# Minibinder mutations against an HTH merR-type domain-containing protein

Target, a bacterial HTH merR-type domain-containing protein: MKSFFTPKEVARIIDISYRQIQYWDKTNFIKPSYRRKSKYRLYTFTDLFQLKISKVLRKHGFSIQKLRTTIENLRKLLPQVNHPLIELTFLIDEHKILVFNGDVVMDEKAGESYIKFRVKNLRTEVDSIYPSVETSSFISENRVSFG

Starting minibinder: MDENETPEERRRRETEEEILRLHERAWRARNRYENAAAEAGGDDEDDPELNRLFREALSAKSEYSDLADRYIEENQ

A model of the two together, with the target as the first chain:
Amino acid sequence: MKSFFTPKEVARIIDISYRQIQYWDKTNFIKPSYRRKSKYRLYTFTDLFQLKISKVLRKHGFSIQKLRTTIENLRKLLPQVNHPLIELTFLIDEHKILVFNGDVVMDEKAGESYIKFRVKNLRTEVDSIYPSVETSSFISENRVSFG
Amino acid sequence: MDENETPEERRRRETEEEILRLHERAWRARNRYENAAAEAGGDDEDDPELNRLFREALSAKSEYSDLADRYIEENQ
């Protein structure tokens, strides 16, 4: 899978405007983890996940202030987890973040207000837009064999 | 602790540990670049040392990502 994403690729995957991405960078909300002054603005998969969470929570009515607090808390939480990010599922509401290793079957009695974010789902979305070598390679090899 | 662990469970655990080590290694490489840029007074795109540290940070992150991808594919 891709390790780095340009702002244009982020816009395509997350389905937010390029202007929104630039605004969140300028206001120090979600910045590309790897950047050079004028040459490189590279978002990681972790950055992409924060953008996905932010888009979804905004759609569910989170204020900008609540959103910033939530992402800040997520960033503080991630180093405390002794499992690979891709294996995690996050349950998020207006007050807290719960983290689980693996998928979570939500009990309606316990999780009625939570929004579920399974990290693997974002991986699947990325792969559908930027497929791995298998699908793209088959088509490309038939056309690139000229040389 | 390992007396009930199958060979496959051991392999999975060892791969998870390697993923975490690569994650820490990538984090340290990123910090080396950021600290060097701060000491230099900012990001000079013509500075060979900053360019080297930046490329090392990207390489370490890619190595982590590649192993994490293989782990997920193998455990589907």

All structures described here, and every gain, loss or tie, were computed rather than measured.

1. F54Q scored far below the starting design. In the binder's second helix, F54 had rested against target Y34, R35, R36 and Y40, and with glutamine there the binder could not be placed reliably. A flexible amide probably could not replace the broad ring face that suits tyrosines and arginine side chains.

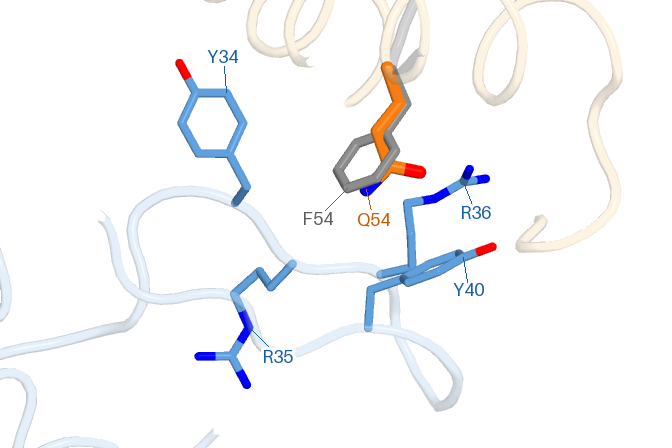
F54Q overlaid on the earlier pose, with the old side chain gray, the new one orange, and target Y34, R35, R36 and Y40 blue. The close-ups each come from a single predicted structure, whose polar contacts are dashed; only those that persist from model to model count as bonds in the text.

2. E45K, in the binder's loop, also scored far below the start, which remained the current lead. E45 had lain along target R36 to K39, hydrogen bonding to S38 and to the backbone of K37, S38 and K39. The variant had no dependable binding mode. Lysine cannot accept hydrogen bonds as a carboxylate does, and this basic loop may also have repelled it.

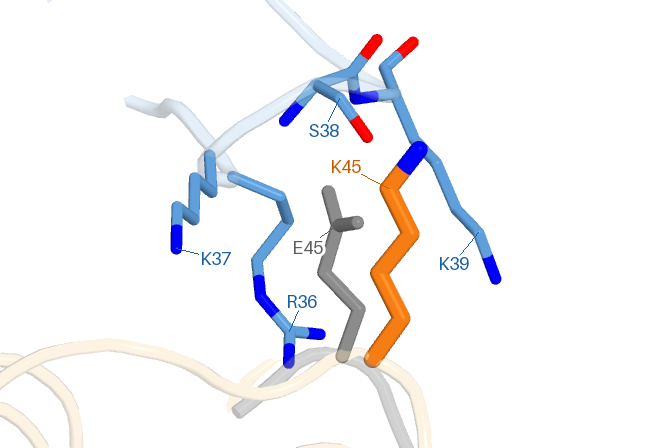
E45K overlaid on the earlier pose beside target R36, K37, S38 and K39.

3. S62D scored below the current lead. This helix 2 serine had only grazed target S3 and F4, yet the mutation left the binder's placement uncertain. A charge beside the phenylalanine may have been unfavorable, but such light contacts explain little.

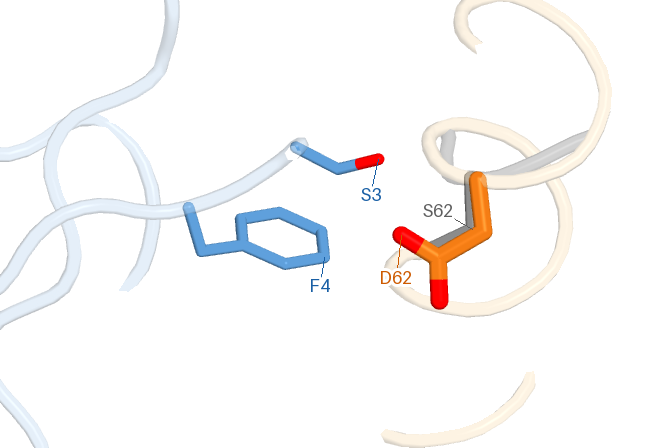
S62D overlaid on the earlier pose near target S3 and F4.

4. With L58D, the design fell far below the current lead. L58, on helix 2, had nestled among target F4, Y34 and L42. No clear complex emerged with aspartate, probably because burying a charge in this hydrophobic patch is costly.

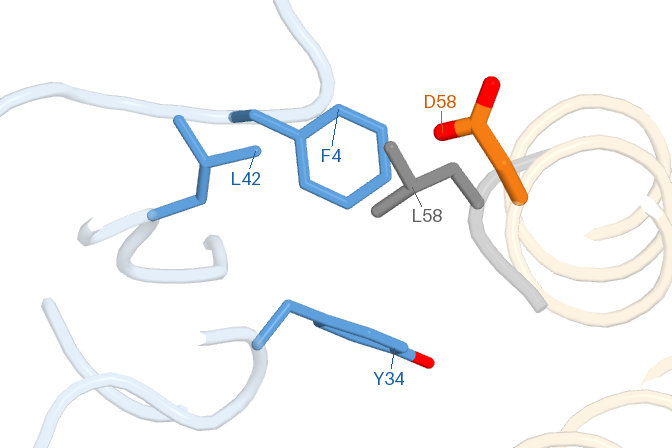
L58D overlaid on the earlier pose with target F4, Y34 and L42.

5. K61E scored far below the current lead. The helix 2 lysine had lain against target F4, Y34 and T44, presumably through its hydrocarbon stem. Glutamate is shorter and would bring negative charge close to those rings, which may explain why the variant found no settled position.

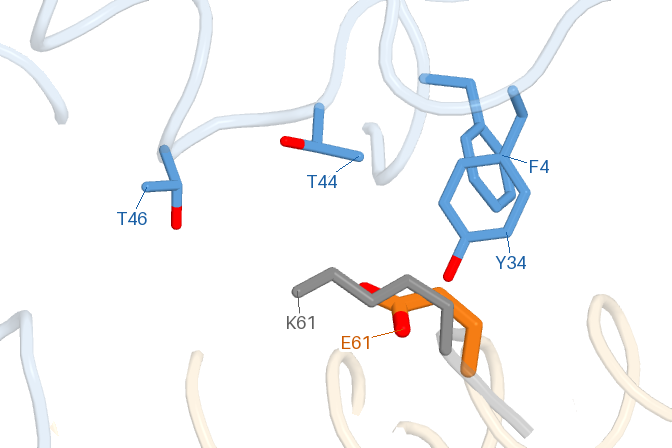
K61E overlaid on the earlier pose with target F4, Y34, T44 and T46.

6. F54A came in far below the current lead. A methyl group could cover little of the surface that F54 had met on target Y34, R35, R36 and Y40, and the modelled complex became unreliable. Together with step 1, this suggested that the position needed the ring's bulk as well as nonpolar character.

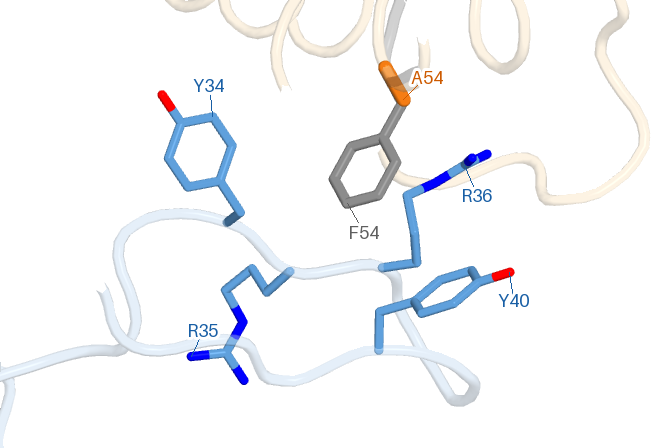
F54A overlaid on the earlier pose with target Y34, R35, R36 and Y40.

7. R30Y scored far below the current lead. From helix 1, R30 had touched target S33 and Y34 and hydrogen bonded to the S33 backbone. The tyrosine variant could not be positioned with confidence, perhaps because a rigid ring lacks arginine's flexible reach toward a backbone carbonyl.

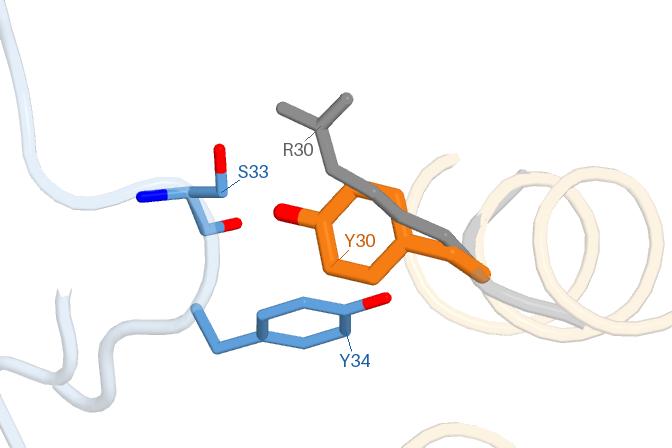
R30Y overlaid on the earlier pose beside target S33 and Y34.

8. D44L+L58Y+S65A scored far below the current lead. The backbone of binder loop residue D44 had hydrogen bonded to target R36. On helix 2, L58 had met target F4, Y34 and L42, while S65 had brushed target S3. No trustworthy arrangement remained. An altered loop or an oversized residue at 58 could have been responsible, but this step did not separate the mutations.

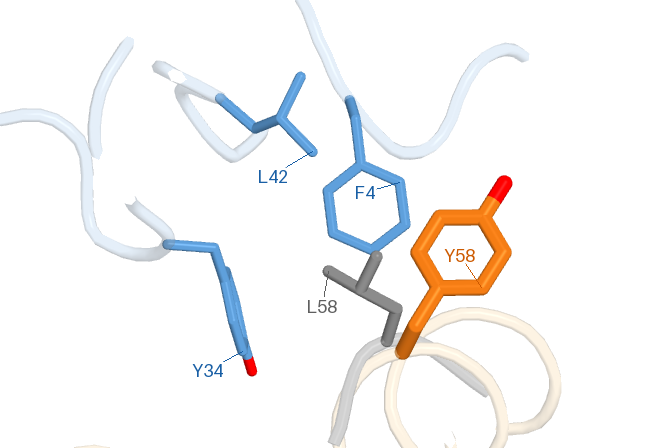
L58Y overlaid on the earlier pose with target F4, Y34 and L42.

9. E45Q landed far below the current lead. Glutamine nearly matches the shape of the glutamate that had hydrogen bonded to target K37, S38 and K39, yet the binder's position became uncertain. Alongside E45K, this pointed to a need for the negative charge itself.

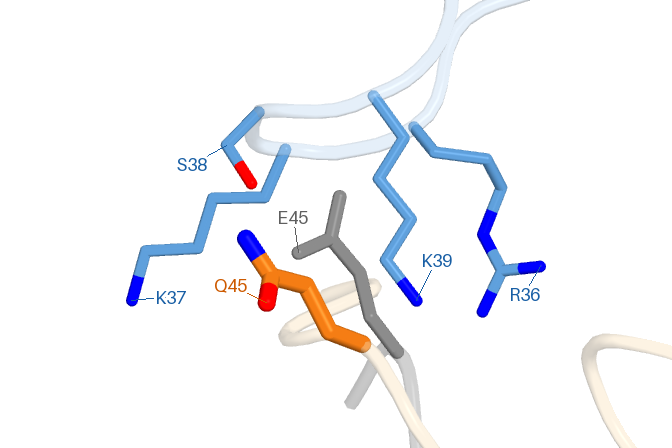
E45Q overlaid on the earlier pose beside target R36, K37, S38 and K39.

10. L58F scored far below the current lead. The side chain facing target F4, Y34 and L42 stayed hydrophobic, but no convincing complex formed. The patch seemed to select for leucine's size and branched shape too, a reading consistent with the aspartate and tyrosine variants.

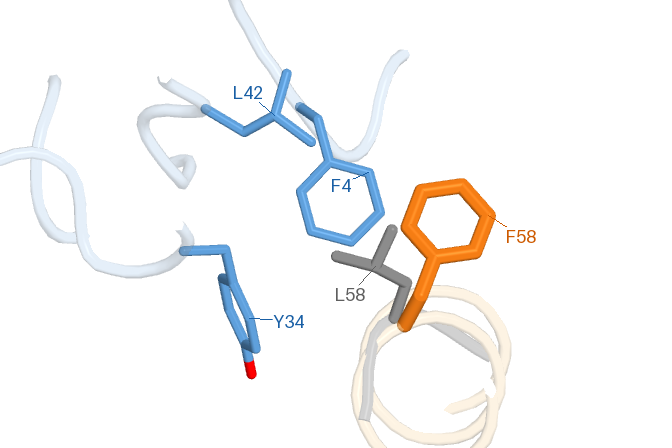
L58F overlaid on the earlier pose with target F4, Y34 and L42.

11. A26P scored far above the starting design and became the current lead. A26, in helix 1, had made no lasting contact with the target. Proline only skimmed target Y34, while binder D69 stopped packing against target M1. These contacts did not explain the gain. Proline usually strains or bends a helix, so a shift in helix 1 is one possibility.

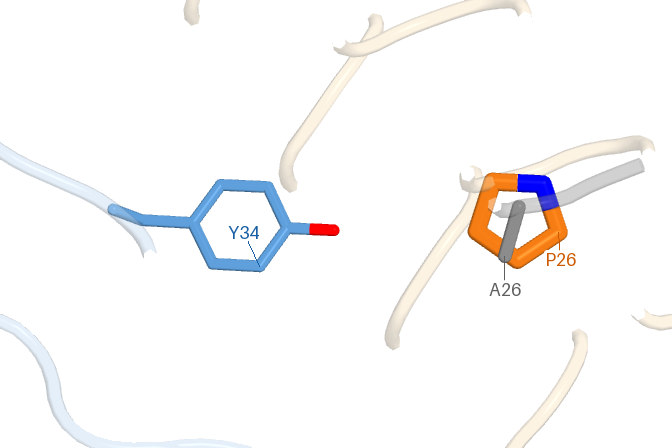
A26P beside target Y34.

12. D43Q+K61I+I72H scored far below the new lead and was dropped. In the binder's loop, D43 had packed against target R36 and K37, with a salt bridge to R36 and a hydrogen bond to the K37 backbone. On helix 2, K61 had met target F4, Y34 and T44, and I72 had met target I86. The variant had no well-defined placement. Losing the salt bridge was a plausible cause, but so were a β-branched residue at 61 and a more polar one at 72.

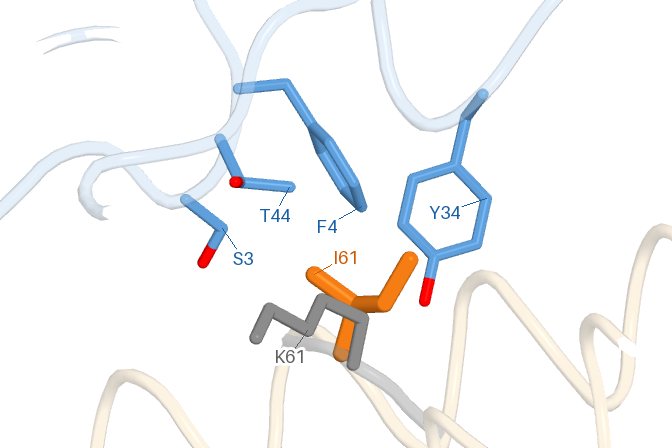
K61I overlaid on the earlier pose with target S3, F4, Y34 and T44.

13. K61H scored above the current lead and was carried forward with A26P. Histidine kept lysine's contacts with target F4, Y34 and T44, and also packed against target S3 and hydrogen bonded to its backbone. Elsewhere, binder S65 gained packing against target S3, and binder Y71 against target I86. The compact imidazole probably suited this site because it can lie against aromatic neighbors while offering a polar atom to the backbone.

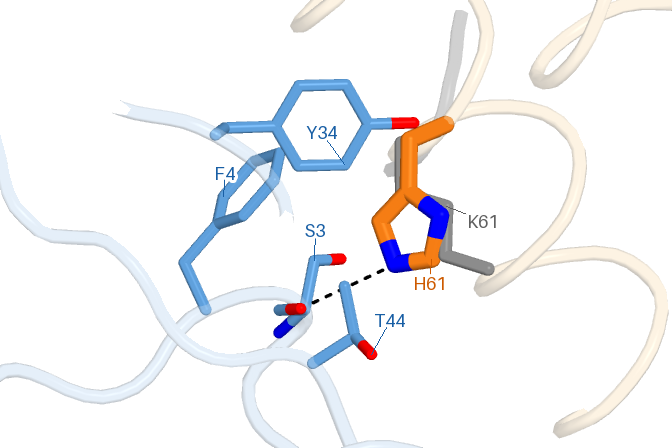
K61H among target S3, F4, Y34 and T44.

14. P26A+N35Q+D69N scored above the current lead and replaced it. In helix 1, the restored A26 grazed target Y34 as proline had, and position 35 had no persistent target contact before or after. On helix 2, N69 kept the hydrogen bond to the target M1 backbone, added packing against M1, and exchanged a salt bridge with target R123 for a hydrogen bond. Binder I72 gained contact with R123, while binder Y71 lost contact with target P84. D69N changed the contacts most visibly, but no mutation could be credited alone. In this background, the proline was evidently not needed to stay ahead.

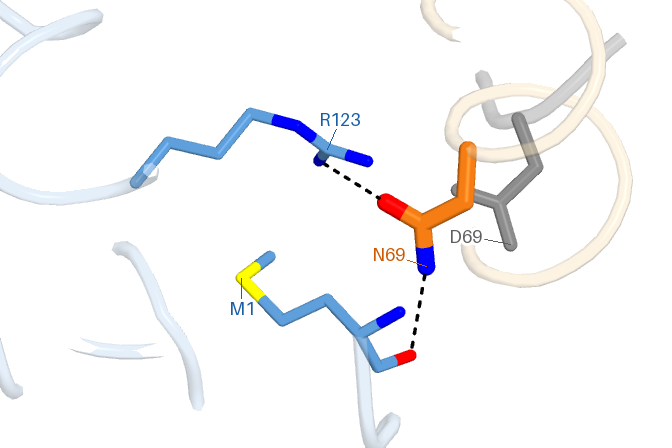
D69N with target M1 and R123.

15. N51W scored below the current lead and was not kept. N51, on helix 2, had hydrogen bonded to target R36, whereas tryptophan packed against target R36 and Y40. Binder Y33 lost its own hydrogen bond to R36 and gained one to the target R35 backbone, and binder E45 traded packing against R36 for a backbone hydrogen bond to it. The bulky indole seemed to disturb a polar network worth more than the added surface.

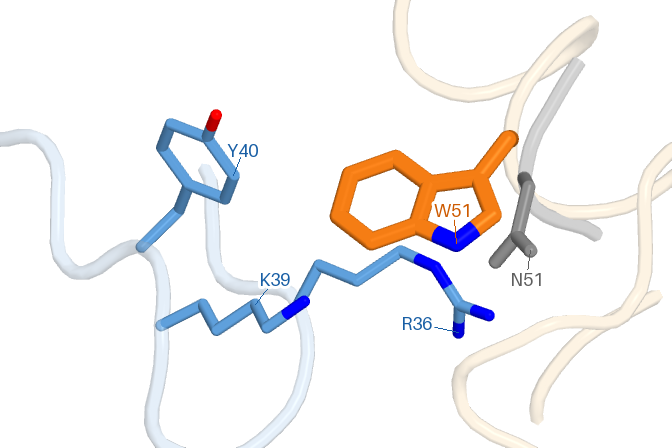
N51W with target R36, K39 and Y40.

16. E73R scored about level with the current lead, which stayed unchanged. Near the end of helix 2, glutamate had only brushed target M1, and arginine made similarly faint contact with target M1 and S132. The position was probably too peripheral for its charge to matter.

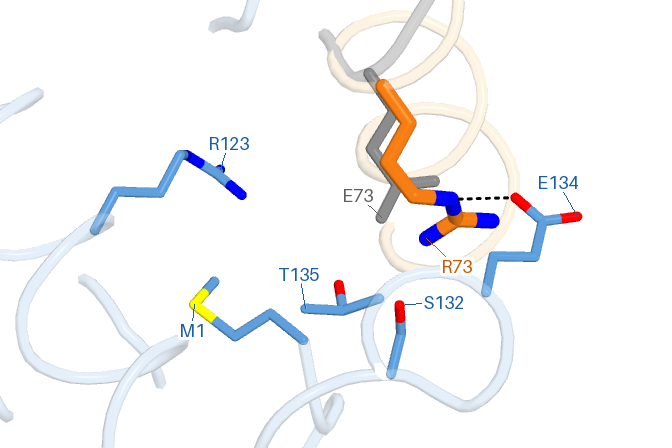
E73R near target M1, R123, S132, E134 and T135.

The best design came from step 14. It differed from the start by N35Q+K61H+D69N, scored far above it, and had a confidently predicted interface.

Final minibinder: MDENETPEERRRRETEEEILRLHERAWRARNRYEQAAAEAGGDDEDDPELNRLFREALSAHSEYSDLANRYIEENQ

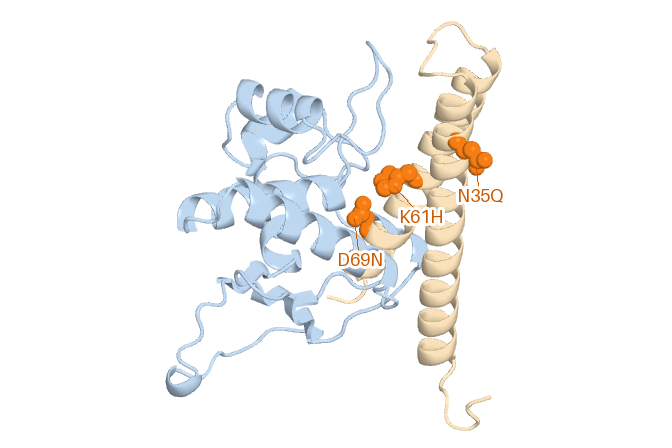
The whole final complex, with the target pale blue, the binder pale orange, and side chains that differ from the start as orange spheres.

The predictions favored a binder that met the target's basic R36 to K39 loop with acidic and hydrogen-bonding groups. Binder E45 appeared to need its carboxylate, while Y33, D43, N51 and the D44 backbone surrounded target R36. Against the neighboring aromatic surface, formed by target F4, Y34 and Y40, they favored phenylalanine at binder position 54, leucine at 58 and histidine at 61, with R30 reaching the target S33 backbone.

Further contacts in the best model joined binder S65 to target S3, N69 to target M1 and R123, and I72 to target I86 and R123. Binder E16, I19, L20 and Y71 lay along the target's N82 to L85 stretch. None of these positions was tested alone.

The changes to avoid, on these predictions, were neutralizing or reversing the charge at binder position 45, removing the ring at 54, placing acids at 58, 61 or 62 near target F4, and introducing bulky aromatics at 30, 51 or 58.